The target is the cell division protein BolA from Pseudomonadota: MSAAMVEQIRERLQQALAPSALEVLDEGYKHAGHANEGKGHFHVRIVSEAFAGQLSIKRHRLVYAALQGLMDNGIHALSIDAKAPGE

The starting design is a 78-residue minibinder: MTIIQKVQASLDKVWEFSNQMLKKGTEAGKRAALAFTDQHRKAMKKEFDATKDKIARAEGEHFFNFQVAIIVHLIRAA

The predicted pose of the binder on its target:
């Protein structure tokens, strides 16, 4: 499930934002021994021209929009590092 | 509309309005973004309370609250 979700997130971001760099990590392990253990926590590091000139709030929105439809498949939390090329 | 669709629609409006207000670069813009976000939070509370599908409600409410926390943080950090 989580490995498949990582690939789905990668594919959606690739298609929507055409990133020059993209890393998707399953960080569910950070909740080991807690009530949220094993829930879908992912980190996205993404570099895309789509973020050029955009405030962080817009960059976050663009990432979440690309993942619409996946959110009811167990994405519990998503942290985002979104940059334009050369930042 | 499903509760998930309502969550997405509400968040789209909050993200967009907050972006527009933060472009002003003023404290008044930040306050407007926070106030609009709070209006949507209250409206969505009513929608969640009216939602009979407990699984969809729990998932939608968690996702909504998580994204609102991020939006508020980004507004305050701007």
């Amino acid at each position: 499930m989580s490995a498949a979700m990582v690939e789905q997130i990668r594919e959606r971001l690739q298609q929507a934002l055409a990133p020059s760099a993209l890393e998707v990590l399953d960080e569910g392990y950070k909740h080991a021994g807690h009530a949220n253990e094993g829930k879908g926590h992912f980190h996205v590091r993404i570099v895309s021209e789509a973020f050029a000139g955009q405030l962080s709030i817009k960059r976050h929105r663009l990432v979440y929009a690309a993942l619409q439809g996946l959110m009811d498949n167990g994405i519990h939390a998503l942290s985002i590092d979104a940059k334009a090329p050369g930042e | 509309m499903t509760i998930i669709q309502k969550v997405q629609a509400s968040l789209d409006k909050v993200w967009e309005f907050s972006n527009q207000m933060l472009k002003k670069g003023t404290e008044a813009g930040k306050r407007a973004a926070l106030a609009f976000t709070d209006q949507h939070r209250k409206a969505m509370k009513k929608e969640f309370d009216a939602t009979k599908d407990k699984i969809a409600r729990a998932e939608g409410e968690h996702f909504f609250n998580f994204q609102v926390a991020i939006i508020v943080h980004l507004i305050r950090a701007a």

The site on BolA combines a helical stretch bearing Ile57, His60, Arg61 and Tyr64 with nearby loop and strand residues, including Met71, Asp72, His76 and Ala77. The binder meets it with its first and third helices. Every structure and outcome here comes from computational prediction, and no binding has been measured.

What effect does E16W/S18M/H62A have on binding? Predicted binding suffers relative to the starting design. On the binder's first helix, Glu16 has no stable contact and Ser18 only grazes target Ile57, while His62 on the third helix rests against target His76 and hydrogen-bonds to it. Alanine cannot make those side-chain bonds, which may explain the loss. However, the mutant cannot be placed reliably on BolA, and any of its changes could be responsible.

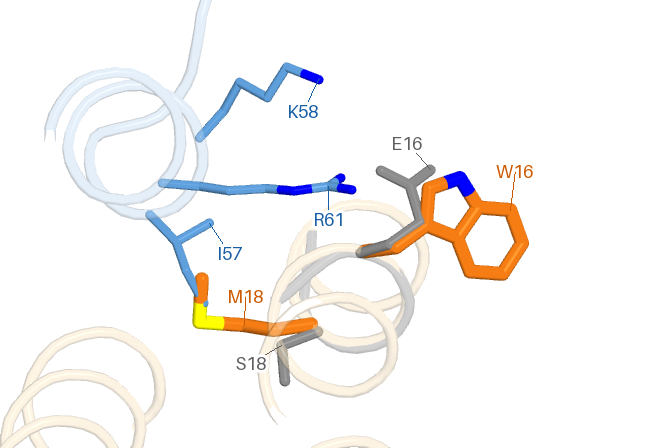
E16W and S18M are overlaid on the earlier pose near target Ile57, Lys58 and Arg61, with old side chains gray, new ones orange and target residues blue. In every panel, a dashed line is a polar contact in that particular model; only those that persist from model to model count as bonds in the text.

How does E59K fare against the current lead, still the starting design? It is predicted to fare about equally. Binder Glu59, on the third helix, only brushes target Asp72, whereas lysine lies against that residue and hydrogen-bonds to its backbone. A positive side chain suits an acidic neighbour, but the added contact brings no clear benefit, and the change is set aside.

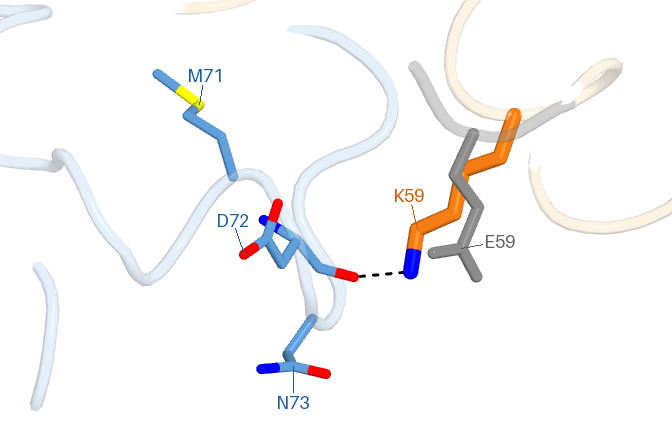
E59K is shown with target Met71, Asp72 and Asn73.

Should D12N/F66L/L74M be adopted or avoided? Avoided, since computed binding drops. In the current lead, binder Asp12 lightly touches target Arg61, binder Phe66 lies against target Ala77 and Leu78, and binder Leu74 meets target Ser56, Ile57 and His60. The mutant has no dependable bound arrangement. Removing a charge or reshaping either hydrophobic contact could be at fault.

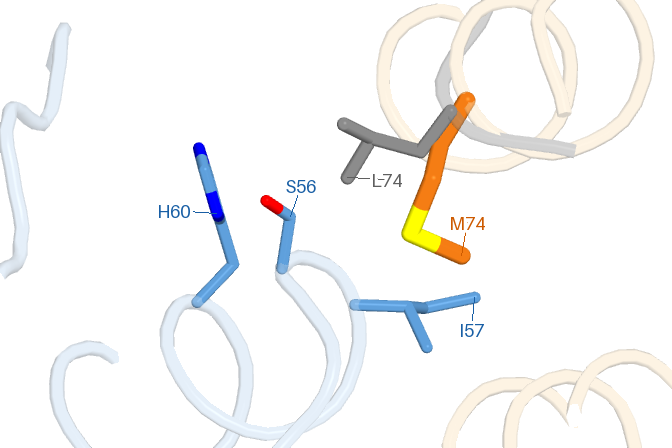
L74M is overlaid on the earlier pose beside target Ser56, Ile57 and His60.

How does F66L alone bind compared with the current lead? It is expected to bind about as well. Leucine at this third-helix position gives up the ring's contacts with target Ala77 and Leu78 and just reaches His76. The ring therefore seems dispensable here, and F66L alone is unlikely to explain the previous loss. The starting design stays.

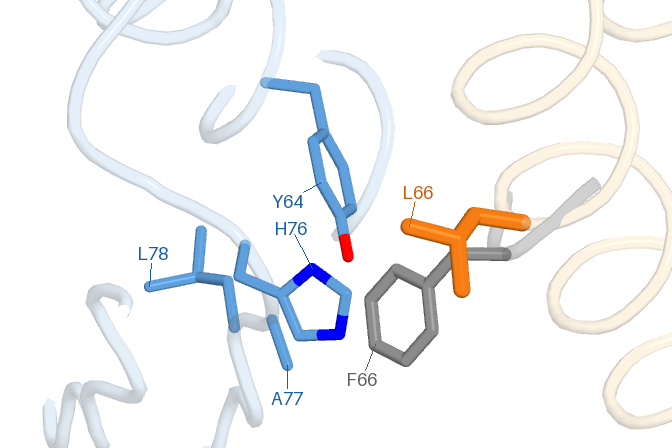
F66L is shown with target Tyr64, His76, Ala77 and Leu78.

What does F63V do to the interaction? It tightens the modelled interaction greatly, and this mutant becomes the current lead. Binder Phe63, on the third helix, presses against target Met71, while the smaller valine hardly reaches it. Less contact does not itself explain a gain, but the bulky ring may have kept the helix from seating well. Consistent with that, binder Phe66 now reaches target Tyr64 and Met71 as well as Ala77 and Leu78.

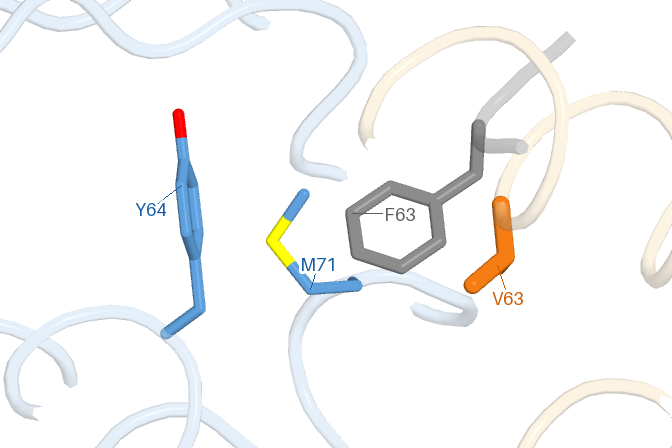
F63V is shown beside target Tyr64 and Met71.

What is the effect of W15E on binding? Predicted binding suffers badly. Trp15, on the binder's first helix, spreads across target Ile57, His60, Arg61 and Tyr64, and with glutamate there no convincing complex emerges. An acid might in principle pair with the arginine, but it probably cannot replace the broad surface of the indole ring.

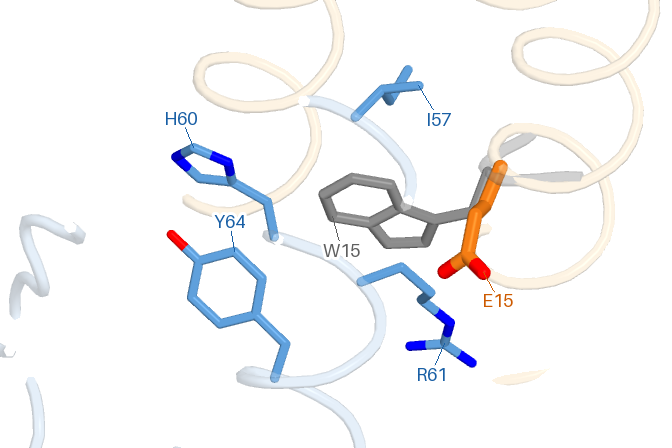
W15E is overlaid on the earlier pose among target Ile57, His60, Arg61 and Tyr64.

How does L74N fare beside the current lead? It fares far worse in the prediction. Binder Leu74, near the end of the third helix, nestles against target Ile57 and His60, and the mutant's position on BolA is uncertain. Asparagine is similar in size but polar, which suggests that this spot depends on hydrophobic character.

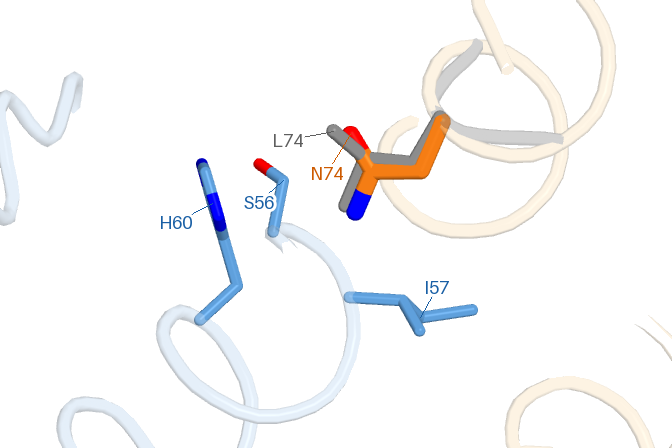
L74N is overlaid on the earlier pose near target Ser56, Ile57 and His60.

Is S18L a change to keep or to avoid? It is one to avoid, as predicted binding drops sharply. Binder Ser18 sits just within reach of target Ile57, so leucine could plausibly add a hydrophobic contact, yet the mutant finds no reliable placement. The serine's faint contact does not explain so large a loss, though there may be too little room for a bigger side chain.

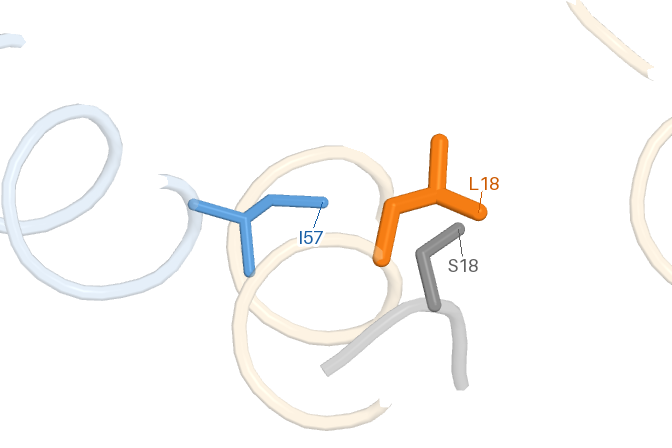
S18L is overlaid on the earlier pose next to target Ile57.

How does W15Q/H62W/Q67D bind relative to the current lead? It is predicted to bind much more weakly, with no clear docking arrangement. The changes remove the binder's Trp15 ring, put a bulkier residue where His62 bonds to the backbone of target His76, and add a charge where binder Gln67 leans on target Tyr64. Given W15E, losing the tryptophan could be enough, but the other changes are not tested separately.

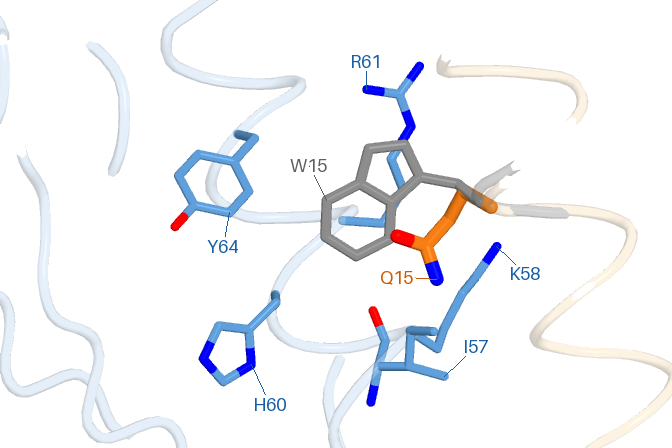
W15Q is overlaid on the earlier pose with target Ile57, His60, Arg61 and Tyr64.

What does W15N/N19V/F66D do to the interaction? It loosens the computed interaction severely and leaves the new contacts undefined. Besides removing binder Trp15, it alters Asn19, which rests on target Ile57, and puts an acid in the largely hydrophobic surroundings of binder Phe66. Both contacting helices probably lose packing, although the blame cannot be apportioned.

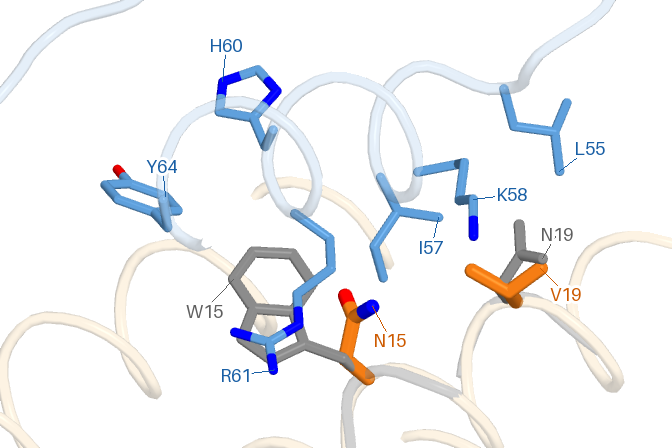
W15N and N19V are overlaid on the earlier pose near target Ile57, His60, Arg61 and Tyr64.

How does W15R affect binding? Modelled binding suffers heavily, and no trustworthy complex forms. Arginine is long and has a flat tip, but it would bring positive charge close to target Arg61. Since opposite charges both do poorly at binder position 15, the likeliest common cause is the missing aromatic surface against the target helix.

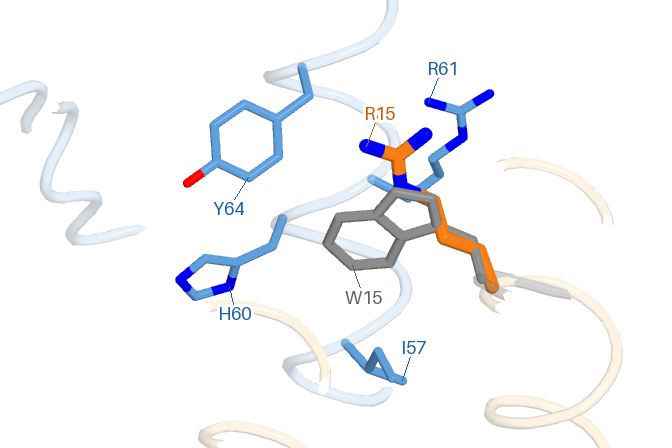
W15R is overlaid on the earlier pose among target Ile57, His60, Arg61 and Tyr64.

How does I70D fare against the current lead? It is predicted to fare far better, and it joins F63V in the current lead. Binder Ile70, on the third helix, simply lies against target Tyr64. Aspartate keeps that contact and adds hydrogen bonds to target His60 and Tyr64, while binder Gln8 gains a contact with target Gln68. The carboxylate probably helps by satisfying polar groups on the histidine and tyrosine, which a hydrocarbon cannot do.

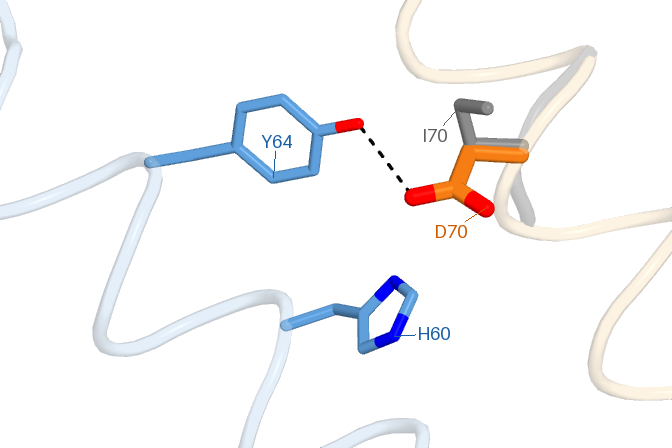
I70D is shown with target His60 and Tyr64.

Should D70F be taken up or avoided? Avoided, because expected binding falls steeply. Phenylalanine cannot reproduce the hydrogen bonds from binder Asp70 to target His60 and Tyr64, and the mutant has no well-defined position on BolA. Together with the isoleucine result, this suggests that these target rings favor a polar partner at this spot.

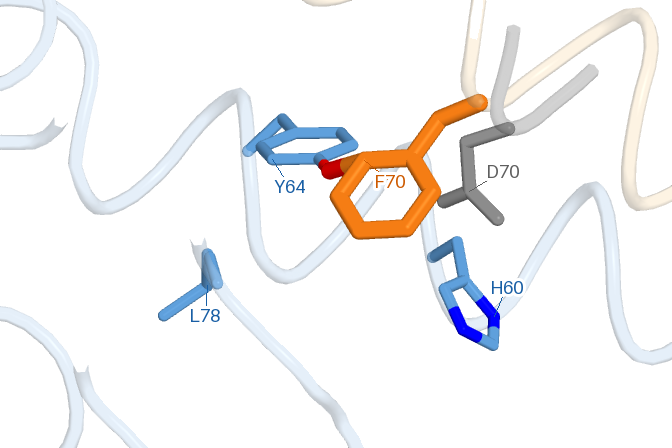
D70F is overlaid on the earlier pose near target His60, Tyr64 and Leu78.

How does I4Q bind compared with the current lead? Its predicted binding is much the same. Neither isoleucine nor glutamine at this position, early in the binder's first helix, keeps in contact with BolA. Elsewhere, binder His62 gains a hydrogen bond to the backbone of target Ile75 without evident benefit, so the current lead stands.

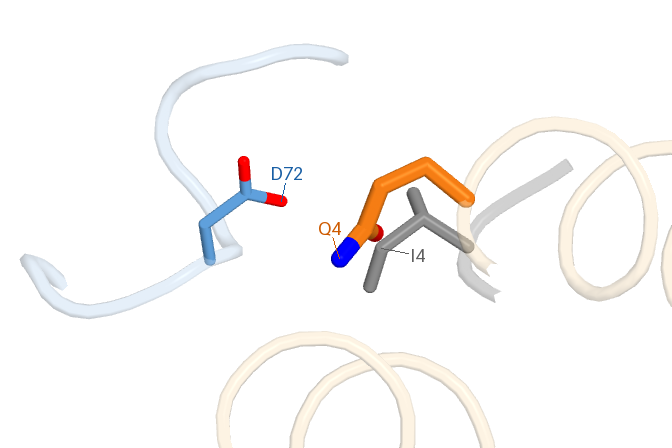
I4Q is shown with target Asp72.

What does E59D/F66K/L74D do to the interaction? It loosens the predicted interaction greatly, leaving no credible bound structure. Binder position 59 stays acidic, so its like-charge pairing with target Asp72 is presumably unrelieved, while binder Phe66 and Leu74 exchange hydrophobic side chains for charged ones. Burying charges without partners is costly, and L74N makes position 74 a reasonable suspect, but this mutant does not isolate it.

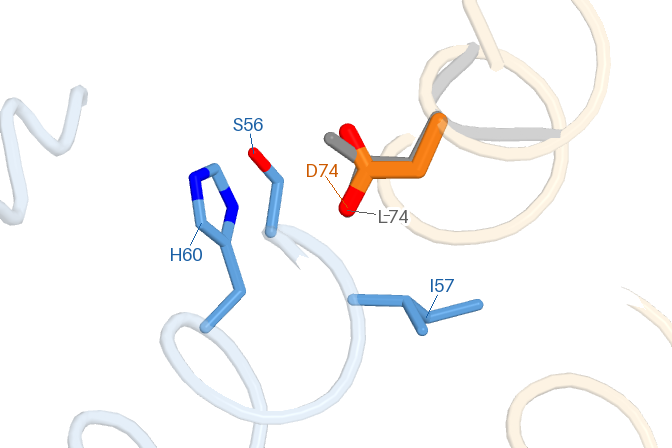
L74D is overlaid on the earlier pose beside target Ser56, Ile57 and His60.

What effect does I4Q/E59K/F66L have on binding? Predicted binding improves, and the mutant becomes the current lead. Binder Gln4 still has no lasting contact, Lys59 rests against target Asp72 in place of a like charge, and binder Leu66 holds target Tyr64 and Met71 while releasing Ala77 and Leu78. The hydrogen bond from binder His62 moves from the backbone of target His76 to that of Ile75. Each change is about neutral alone, though E59K and F66L are tested singly only in the starting design. The gain may therefore depend on their combination, or on having Val63 and Asp70 in the binder.

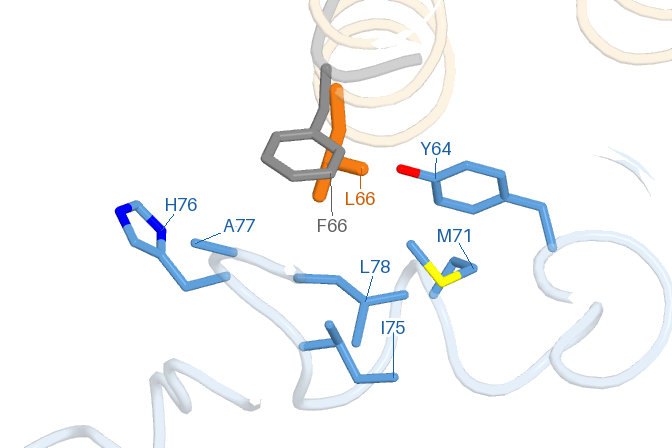
F66L is shown with target Tyr64, Met71, Ile75, His76, Ala77 and Leu78.

The best design overall carries I4Q/E59K/F63V/F66L/I70D and is predicted to bind far better than the start, with a confidently modelled interface: MTIQQKVQASLDKVWEFSNQMLKKGTEAGKRAALAFTDQHRKAMKKEFDATKDKIARAKGEHVFNLQVADIVHLIRAA

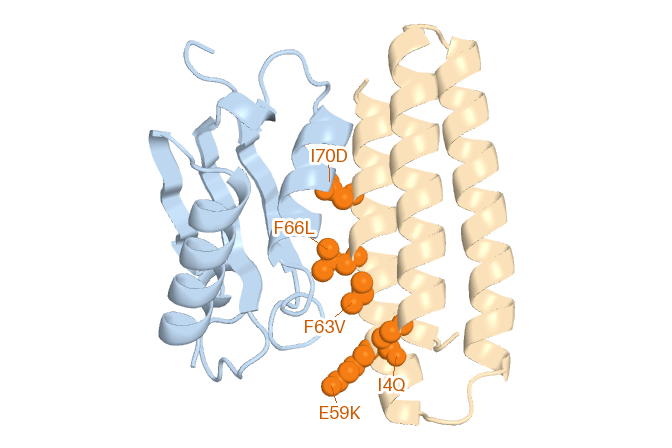
The whole final complex is shown with BolA pale blue, the binder pale orange and the side chains that differ from the start as orange spheres.

Against the BolA helix, the predictions favor hydrophobic packing with a well-placed acid. Binder Trp15 supplies a broad ring across target Ile57, His60, Arg61 and Tyr64, binder Leu74 covers target Ile57 and His60, and binder Asp70 hydrogen-bonds to target His60 and Tyr64. In the final model, binder Asn19 and Leu22 also meet target Ile57, binder Gln67 meets target Tyr64, and binder Asp12 and Glu16 form salt bridges with target Arg61, although none of these supporting positions is tested alone.

Toward the target loop, the predictions strongly favor compact valine over phenylalanine at binder position 63, beside target Met71. Binder position 66 accepts leucine or phenylalanine, His62 offers a hydrogen bond to the target backbone, and lysine at 59 is compatible with target Asp72, with no demonstrated benefit by itself. The changes to avoid, on this computed evidence, are charged or polar replacements for binder Trp15 and Leu74, a hydrophobic side chain in place of Asp70, and added bulk such as leucine at 18 or phenylalanine at 63.